Mutating an antibody Fv against a Pseudomonas nuclear transport factor 2 family protein

The target, a nuclear transport factor 2 family protein from an unclassified Pseudomonas: MSAQLVLSFVAAAERLDMAAMLKCLHPDCEFRNQPLPGWTVARGLPAVSRQLRALLWLVRDFKVLSIRKVKQVDGVLSFVRSERLNVLGRIVELEISAEFRFRDGRIVYWQDDFSLGELRSVLFKRCR

The starting Fv, numbered sequentially along each chain: VH: EVKLQESGPSLVKPSQTLSLTCSVTGDSFSKSAWSWIRQFPGNRLEYMGFVDGSGNTDYNPSLKSRISITRDTSKNQYYLDLNSVTTEDTAVYYCANENLYYWGQGTTVTVSS VL: DIELTQSPATLSVTPGNSVSISCRASQSLSYGDEIYYLFWYQQKSHESPRLLIKYAIMLESGIPSRFSGSGSGTDFTLSINSVETEDLAVYFCQQDFYEPPTFGGGTKLEIK

Backbone model:
């Protein structure tokens, strides 16, 4: 259970390196985006892999700008990150509260929480 | 693609105010924060301070009595004013984003009589 | 202010060999959670600094994989495997844990 494992996972995501990301994940991993409906939760490596593949197809690049408020309590690593995404030509900057849990030296649970309102305002500016 | 470019005088006399402009293209102005860094002869780097999207500033304590960083949102420009300069303020001045991922090309300022 | 001490000040290497550059902080750069606020930059002649490594170990996107970062507590290392002639530069560490942010004195990498 290592903050360094999570930093490696995030670095792989910045490179859009799917294979490197999957090596950090436990076969029983769960990925959750808290603002989204419960049916979007991916459970197990095949489902997480499919969801990550879809996300990386939409994102042209991805960059973590800062990591703050780091805590590790009872085997749970949490922090807030700021990130810049290029979603099909539109630049989005989000502040994301992340939570990670570990099993057998791999990530078994990953949760991101962020503002849908901020994301919506950037993505739907075409009403100008 | 974020691009930053510094501009201003290359020569300033002692006791005057050094005034520089950073022009930014390729980024949203509303939430971005921008920093100034200087590099002395001999390569030493010194962080000077930043201004955020709301106009809030944070300055290196070593400079706080002499420094002012401001912004003009309509021009997407950021400004550095350094008062009462001496020859020890001779440096290359860089603007950069808040987390220092993107840097301008730098502008050399010499303080001399 | 937090002092960052880099060593060596100058390093000469034959292309293809590997090198390591040390940065020592006067105090720990983390909240005790193994995420260290230590960054590495490369500055080539007549250019501005370029970010190489974030949070001690995270390789910045677009940087060649021959670069890597390691370390913990107060002791950090930038490693370059199989140095290339284009790696001729000065290398700086920088901390962003204590205010104000501070930089190391730099390590000049020369190619033999």
């Amino acid at each position: 259970m290592s903050a360094q494992l999570v930093l490696s996972f995030v670095a792989a995501a910045e490179r859009l390196d799917m294979a490197a990301m999957l090596k950090c994940l436990h076969p029983d991993c769960e990925f959750r985006n808290q603002p989204l409906p419960g049916w979007t939760v991916a459970r197990g490596l095949p489902a997480v892999s499919r969801q990550l593949r879809a996300l990386l197809w939409l994102v042209r690049d991805f960059k973590v700008l800062s990591i703050r408020k780091v805590k590790q309590v009872d085997g749970v690593l949490s922090f807030v990150r700021s990130e810049r995404l290029n979603v099909l030509g539109r630049i989005v900057e989000l502040e994301i509260s992340a939570e990670f849990r570990f099993r057998d030296g791999r990530i078994v649970y990953w949760q991101d929480d962020f503002s849908l309102g901020e994301l919506r305002s950037v993505l739907f500016k075409r009403c100008r | 693609e974020v691009k930053l470019q510094e501009s201003g005088p290359s020569l300033v006399k002692p006791s005057q105010t050094l005034s520089l402009t950073c022009s930014v293209t390729g980024d949203s102005f509303s939430k971005s924060a921008w920093s100034w860094i200087r590099q002395f002869p001999g390569n030493r780097l010194e962080y000077m301070g930043f201004v955020d999207g709301s106009g809030n500033t944070d300055y290196n304590p070593s400079l706080k009595s002499r420094i002012s960083i401001t912004r003009d949102t309509s021009k997407n420009q950021y400004y550095l004013d350094l008062n009462s300069v001496t020859t020890e303020d001779t440096a290359v001045y860089y603007c950069a984003n808040e987390n220092l991922y993107y840097w301008g090309q730098g502008t050399t300022v010499t303080v001399s009589s | 202010d937090i002092e960052l001490t880099q060593s060596p000040a100058t390093l000469s290497v034959t292309p293809g060999n590997s090198v390591s550059i040390s940065c020592r902080a006067s105090q720990s750069l983390s909240y005790g959670d193994e995420i260290y606020y230590l960054f590495w930059y490369q500055q080539k002649s007549h250019e501005s600094p370029r970010l190489l490594i974030k949070y001690a170990i995270m390789l910045e996107s677009g940087i060649p994989s021959r670069f890597s970062g390691s370390g913990s507590g107060t002791d950090f290392t930038l490693s370059i495997n199989s140095v290339e002639t284009e790696d001729l530069a000065v290398y700086f560490c920088q901390q962003d844990f204590y205010e104000p942010p501070t930089f190391g004195g730099g390590t000049k990498l020369e190619i033999k």

All structures here were modelled, and every binding outcome is a prediction drawn from those models rather than a measurement.

1. Heavy-chain Y101F and Y102L with light-chain Y37F were computed to be strongly negative for binding, compared with the starting design. In CDR-H3, F101 still lay against target K63 and L65 but lost the tyrosine's hydrogen bonds to the V64 and L65 backbone, while L102 gave up a faint contact with K63 and R84. In CDR-L1, F37 stayed against target I67 but had no hydroxyl to bond to its backbone. Which loss mattered was unclear, and the starting design remained the current lead.

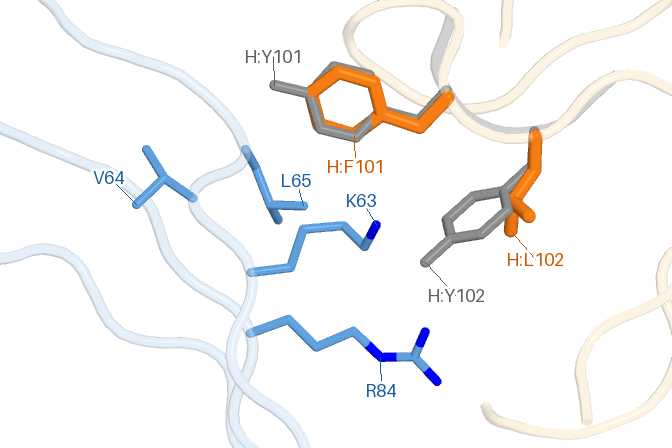
Heavy-chain Y101F and Y102L beside target K63, V64, L65 and R84, with old side chains gray, new ones orange and target residues blue. The close-ups each come from a single predicted structure, whose polar contacts are dashed; the description keeps to bonds found in a majority of the models.

2. One would expect the variant with heavy-chain Y102S and light-chain Y37W and I57V, compared with the current lead, to bind far more weakly. It could not be placed reliably on the target, so only the old contacts offered clues. Tryptophan lacks the hydroxyl that probably linked Y37 to the target I67 backbone, and valine shortened a CDR-L2 side chain that had rested on helical Q4 and L7.

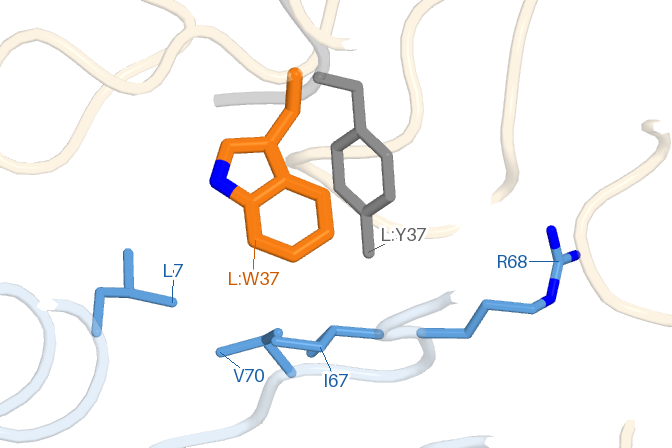
Light-chain Y37W beside target L7, I67, R68 and V70.

3. If heavy-chain Y102D and light-chain M58D were made, the binder was predicted to bind much worse. No dependable complex emerged. M58, in CDR-L2, had covered the nonpolar helix residues L7, V10 and A11 of the target, where burying a carboxylate would probably be costly. The simultaneous loss of the Y102 ring may also have contributed.

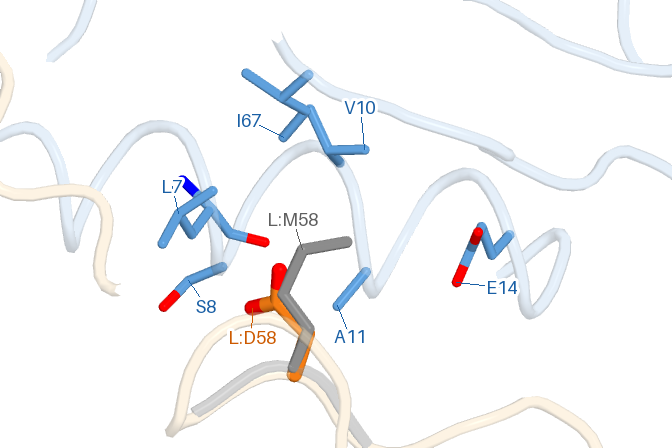
Light-chain M58D, overlaid on the earlier design's pose, beside target L7, V10, A11 and E14.

4. Heavy-chain K31L with light-chain M58I was computed against the current lead as strongly negative for binding, with an uncertain binding position. K31, in CDR-H1, had made no persistent contact, which cast more suspicion on M58I. Isoleucine is also nonpolar, but its branched shape may fit the target helix less well than flexible methionine.

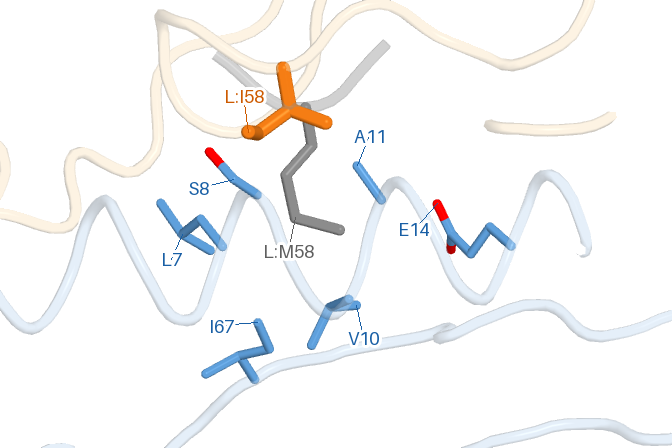
Light-chain M58I beside target L7, V10, A11 and E14.

5. One would expect heavy-chain D27R with light-chain Y37F and Y55S to make binding far weaker. The model found no convincing arrangement. D27, in CDR-H1, had formed a salt bridge with target R84, which another arginine would tend to repel. Both tyrosines had hydrogen-bonded to the target I67 backbone, and serine also removed the ring that Y55 had laid over S66 and I67.

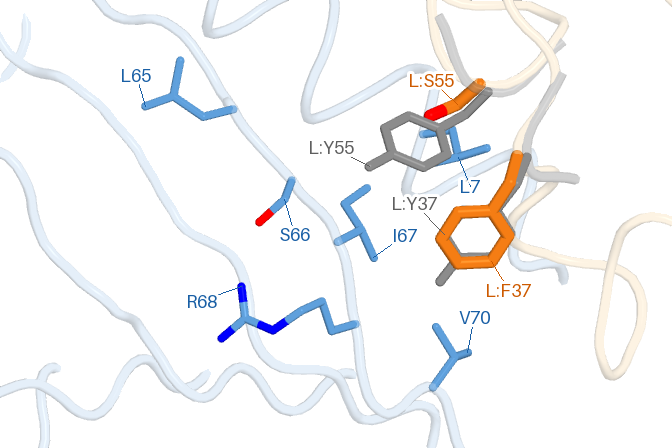
Light-chain Y37F and Y55S, overlaid on the earlier design's pose, beside target L65, S66, I67 and R68.

6. With light-chain D33F and K54N, the binder was predicted to bind much worse, and its placement was unresolved. D33, in CDR-L1, had touched the target loop residue V70. K54, although a framework residue, had paired with target E14 and hydrogen-bonded to the V64 backbone. Short, neutral asparagine could hardly fill both roles, which offered a plausible explanation.

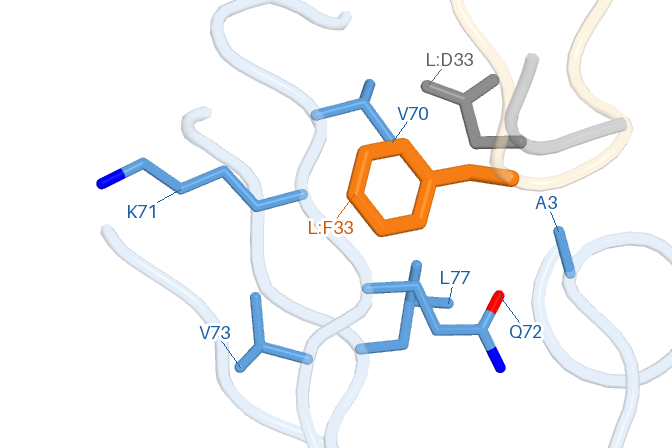
Light-chain D33F, overlaid on the earlier design's pose, beside target A3, V70, K71 and Q72.

7. Heavy-chain Y101E with light-chain M58I was computed to be strongly negative for binding, and gave no trustworthy complex. Glutamate might have paired with target K63, but would have covered nonpolar L65 poorly. Because M58I had also appeared in variant 4, the result could not be assigned to Y101E alone.

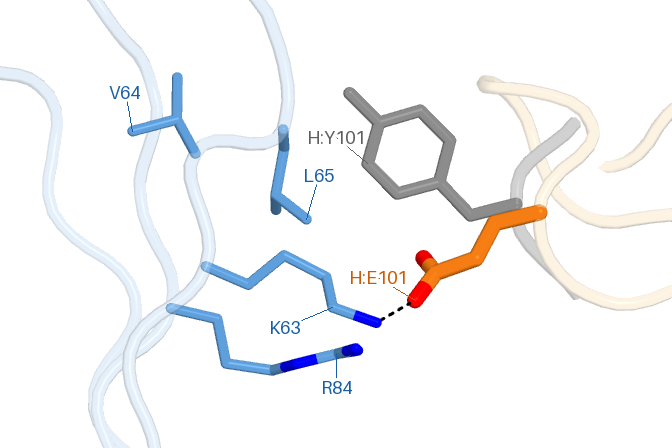
Heavy-chain Y101E beside target K63, V64, L65 and R84.

8. One would expect the light-chain D33E and I35V variant to bind far more weakly than the current lead. Its position on the target was uncertain. In CDR-L1, D33 had met target V70, and I35 had nestled among A3, L7 and V70. Valine may have underfilled that patch, although the old contacts did not explain so large an effect from such conservative mutations.

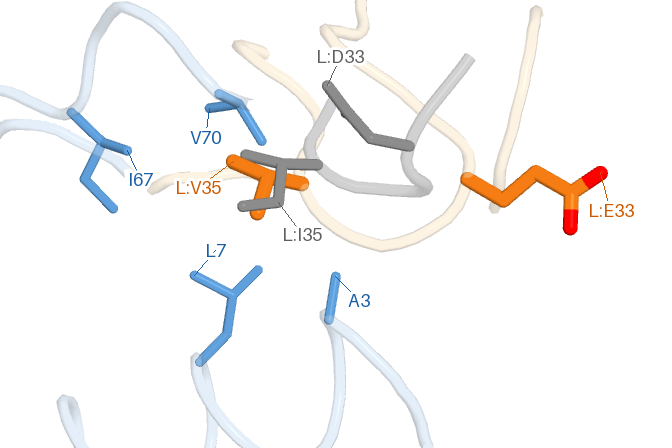
Light-chain I35V and D33E, overlaid on the earlier design's pose, beside target A3, L7, I67 and V70.

9. If heavy-chain S28L and Y101I were made, the binder was predicted to bind better. In CDR-H1, L28 grazed target I91, where serine had made no lasting contact. I101 kept the contacts with target K63 and L65 without the tyrosine's hydrogen bonds, suggesting that those bonds were dispensable. Light-chain Y37 also lost its close fit against I67, so the contacts explained little of the gain. This variant became the current lead.

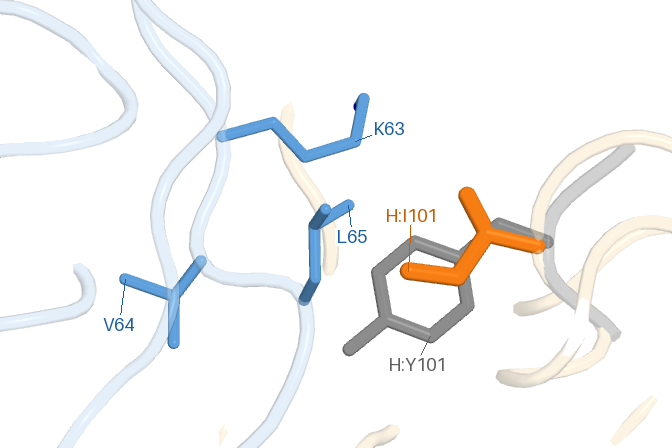
Heavy-chain Y101I beside target K63, V64 and L65.

10. Light-chain I35M, L59Y and E60I were computed against this new lead as strongly negative for binding. No reliable complex was obtained. The mutations reshaped the side chain facing target L7 and V70, enlarged a CDR-L2 residue that had skimmed A11 and E14, and removed the E60 salt bridge with K63. Relieving the likely repulsion between E60 and target E14 apparently did not compensate.

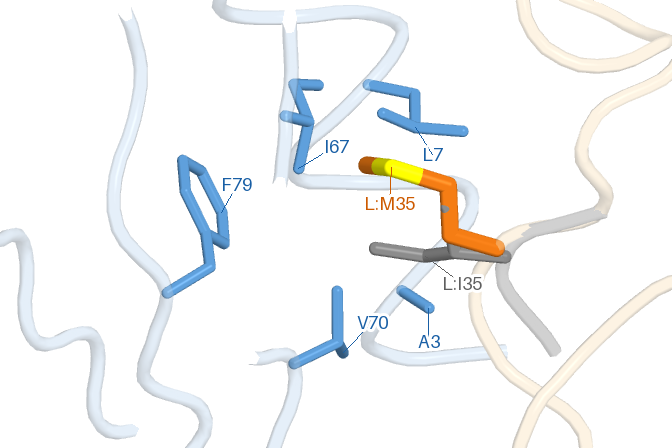
Light-chain I35M, overlaid on the earlier design's pose, beside target A3, L7, I67 and V70.

11. One would expect heavy-chain L28F and F29W with light-chain Y55R to weaken binding greatly. Again the placement was doubtful. F29, in CDR-H1, had leaned on target E93, and tryptophan may have been too large there. Arginine replaced the Y55 ring and hydroxyl that had engaged target S66 and I67. Either seemed likelier to matter than altering the faint contact between L28 and target I91.

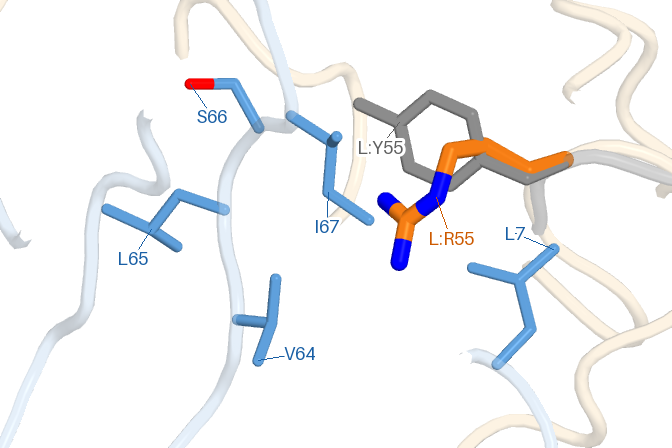
Light-chain Y55R, overlaid on the earlier design's pose, beside target L7, L65, S66 and I67.

12. With heavy-chain L28F and S32N, the binder was predicted to bind about equally well. F28 brushed target R84 instead of I91, and N32, like the serine before it, only just reached E93. Heavy-chain D27 gained a backbone hydrogen bond to R84. These marginal CDR-H1 positions seemed tolerant of the changes, and the current lead was kept.

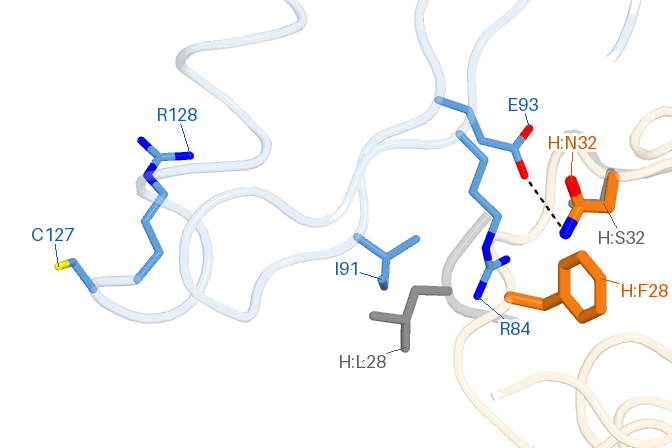
Heavy-chain L28F and S32N beside target R84, I91 and E93.

13. Heavy-chain N99H with light-chain E34L was computed to be positive for binding. In CDR-H3, H99 gave up a hydrogen bond to the target L65 backbone but rested against L65 and S66. In CDR-L1, E34 had hardly reached target M1 and A3, whereas L34 settled onto V70, K71 and Q72. Meanwhile, light-chain D33 left V70 and I35 left A3. Better nonpolar coverage may have outweighed these losses, though neither mutation was tested alone. Both were carried forward.

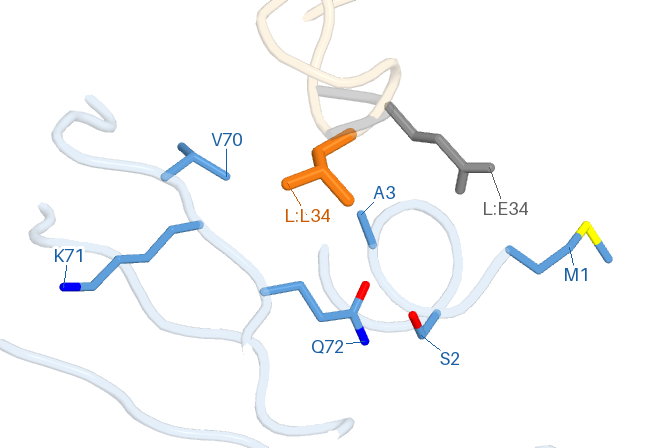
Light-chain E34L beside target M1, A3, V70, K71 and Q72.

14. One would expect the variant with heavy-chain E98K and light-chain G32N and Y98K to bind more tightly than the current lead. In CDR-L1, N32 hydrogen-bonded to the target V70 backbone, where glycine had made no stable contact. Neither position 98, in CDR-H3 or CDR-L3, engaged the target before or after, so any effect there was presumably indirect. Heavy-chain D27 regained its salt bridge with target R84, and Y102 moved against the same arginine. The credit could not be divided, and all three mutations were kept.

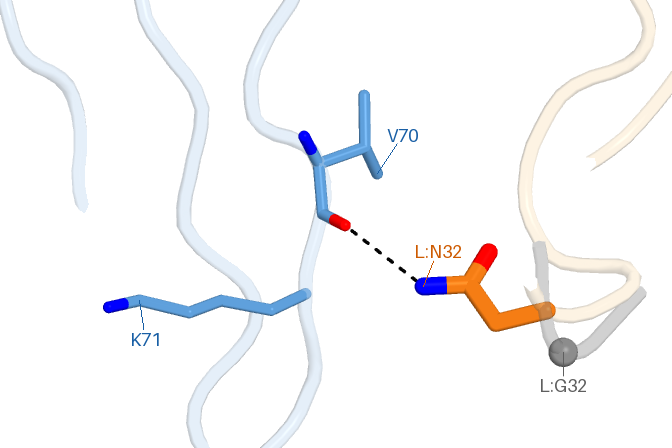
Light-chain G32N beside target V70 and K71.

Variant 14 was the best design overall, with a confidently modelled interface and far better predicted binding than the start. It carried heavy-chain S28L, E98K, N99H and Y101I and light-chain G32N, E34L and Y98K.

Its sequence: VH: EVKLQESGPSLVKPSQTLSLTCSVTGDLFSKSAWSWIRQFPGNRLEYMGFVDGSGNTDYNPSLKSRISITRDTSKNQYYLDLNSVTTEDTAVYYCANKHLIYWGQGTTVTVSS VL: DIELTQSPATLSVTPGNSVSISCRASQSLSYNDLIYYLFWYQQKSHESPRLLIKYAIMLESGIPSRFSGSGSGTDFTLSINSVETEDLAVYFCQQDFKEPPTFGGGTKLEIK

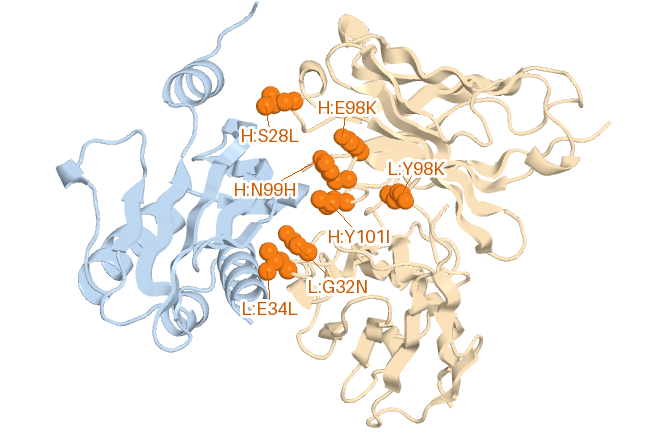
The final complex, with the target pale blue, the binder pale orange and side chains that differ from the start as orange spheres.

On this target, the predictions favored a light chain spanning the helix and strand. Nonpolar I35, I57 and M58 covered the patch around target L7, V10 and A11, tyrosines at 37 and 55 bonded to the I67 backbone, and K54 and E60 complemented E14 and K63. Around target V70, the preferred design offered a nonpolar side chain at light-chain 34 and a hydrogen-bonding one at 32.

In the heavy chain, the predictions favored H99 and I101 over target L65, with an acid at 27 and a tyrosine at 102 against R84. Heavy-chain K31 and S32 added polar links to target E118 and E93 in the final model.

The changes to avoid, by these predictions, were replacing light-chain Y37 or Y55 or heavy-chain Y102, breaking the charge pairs, and altering the side chains on the nonpolar helix patch, even conservatively. Since every variant combined mutations, each of these preferences remained an inference.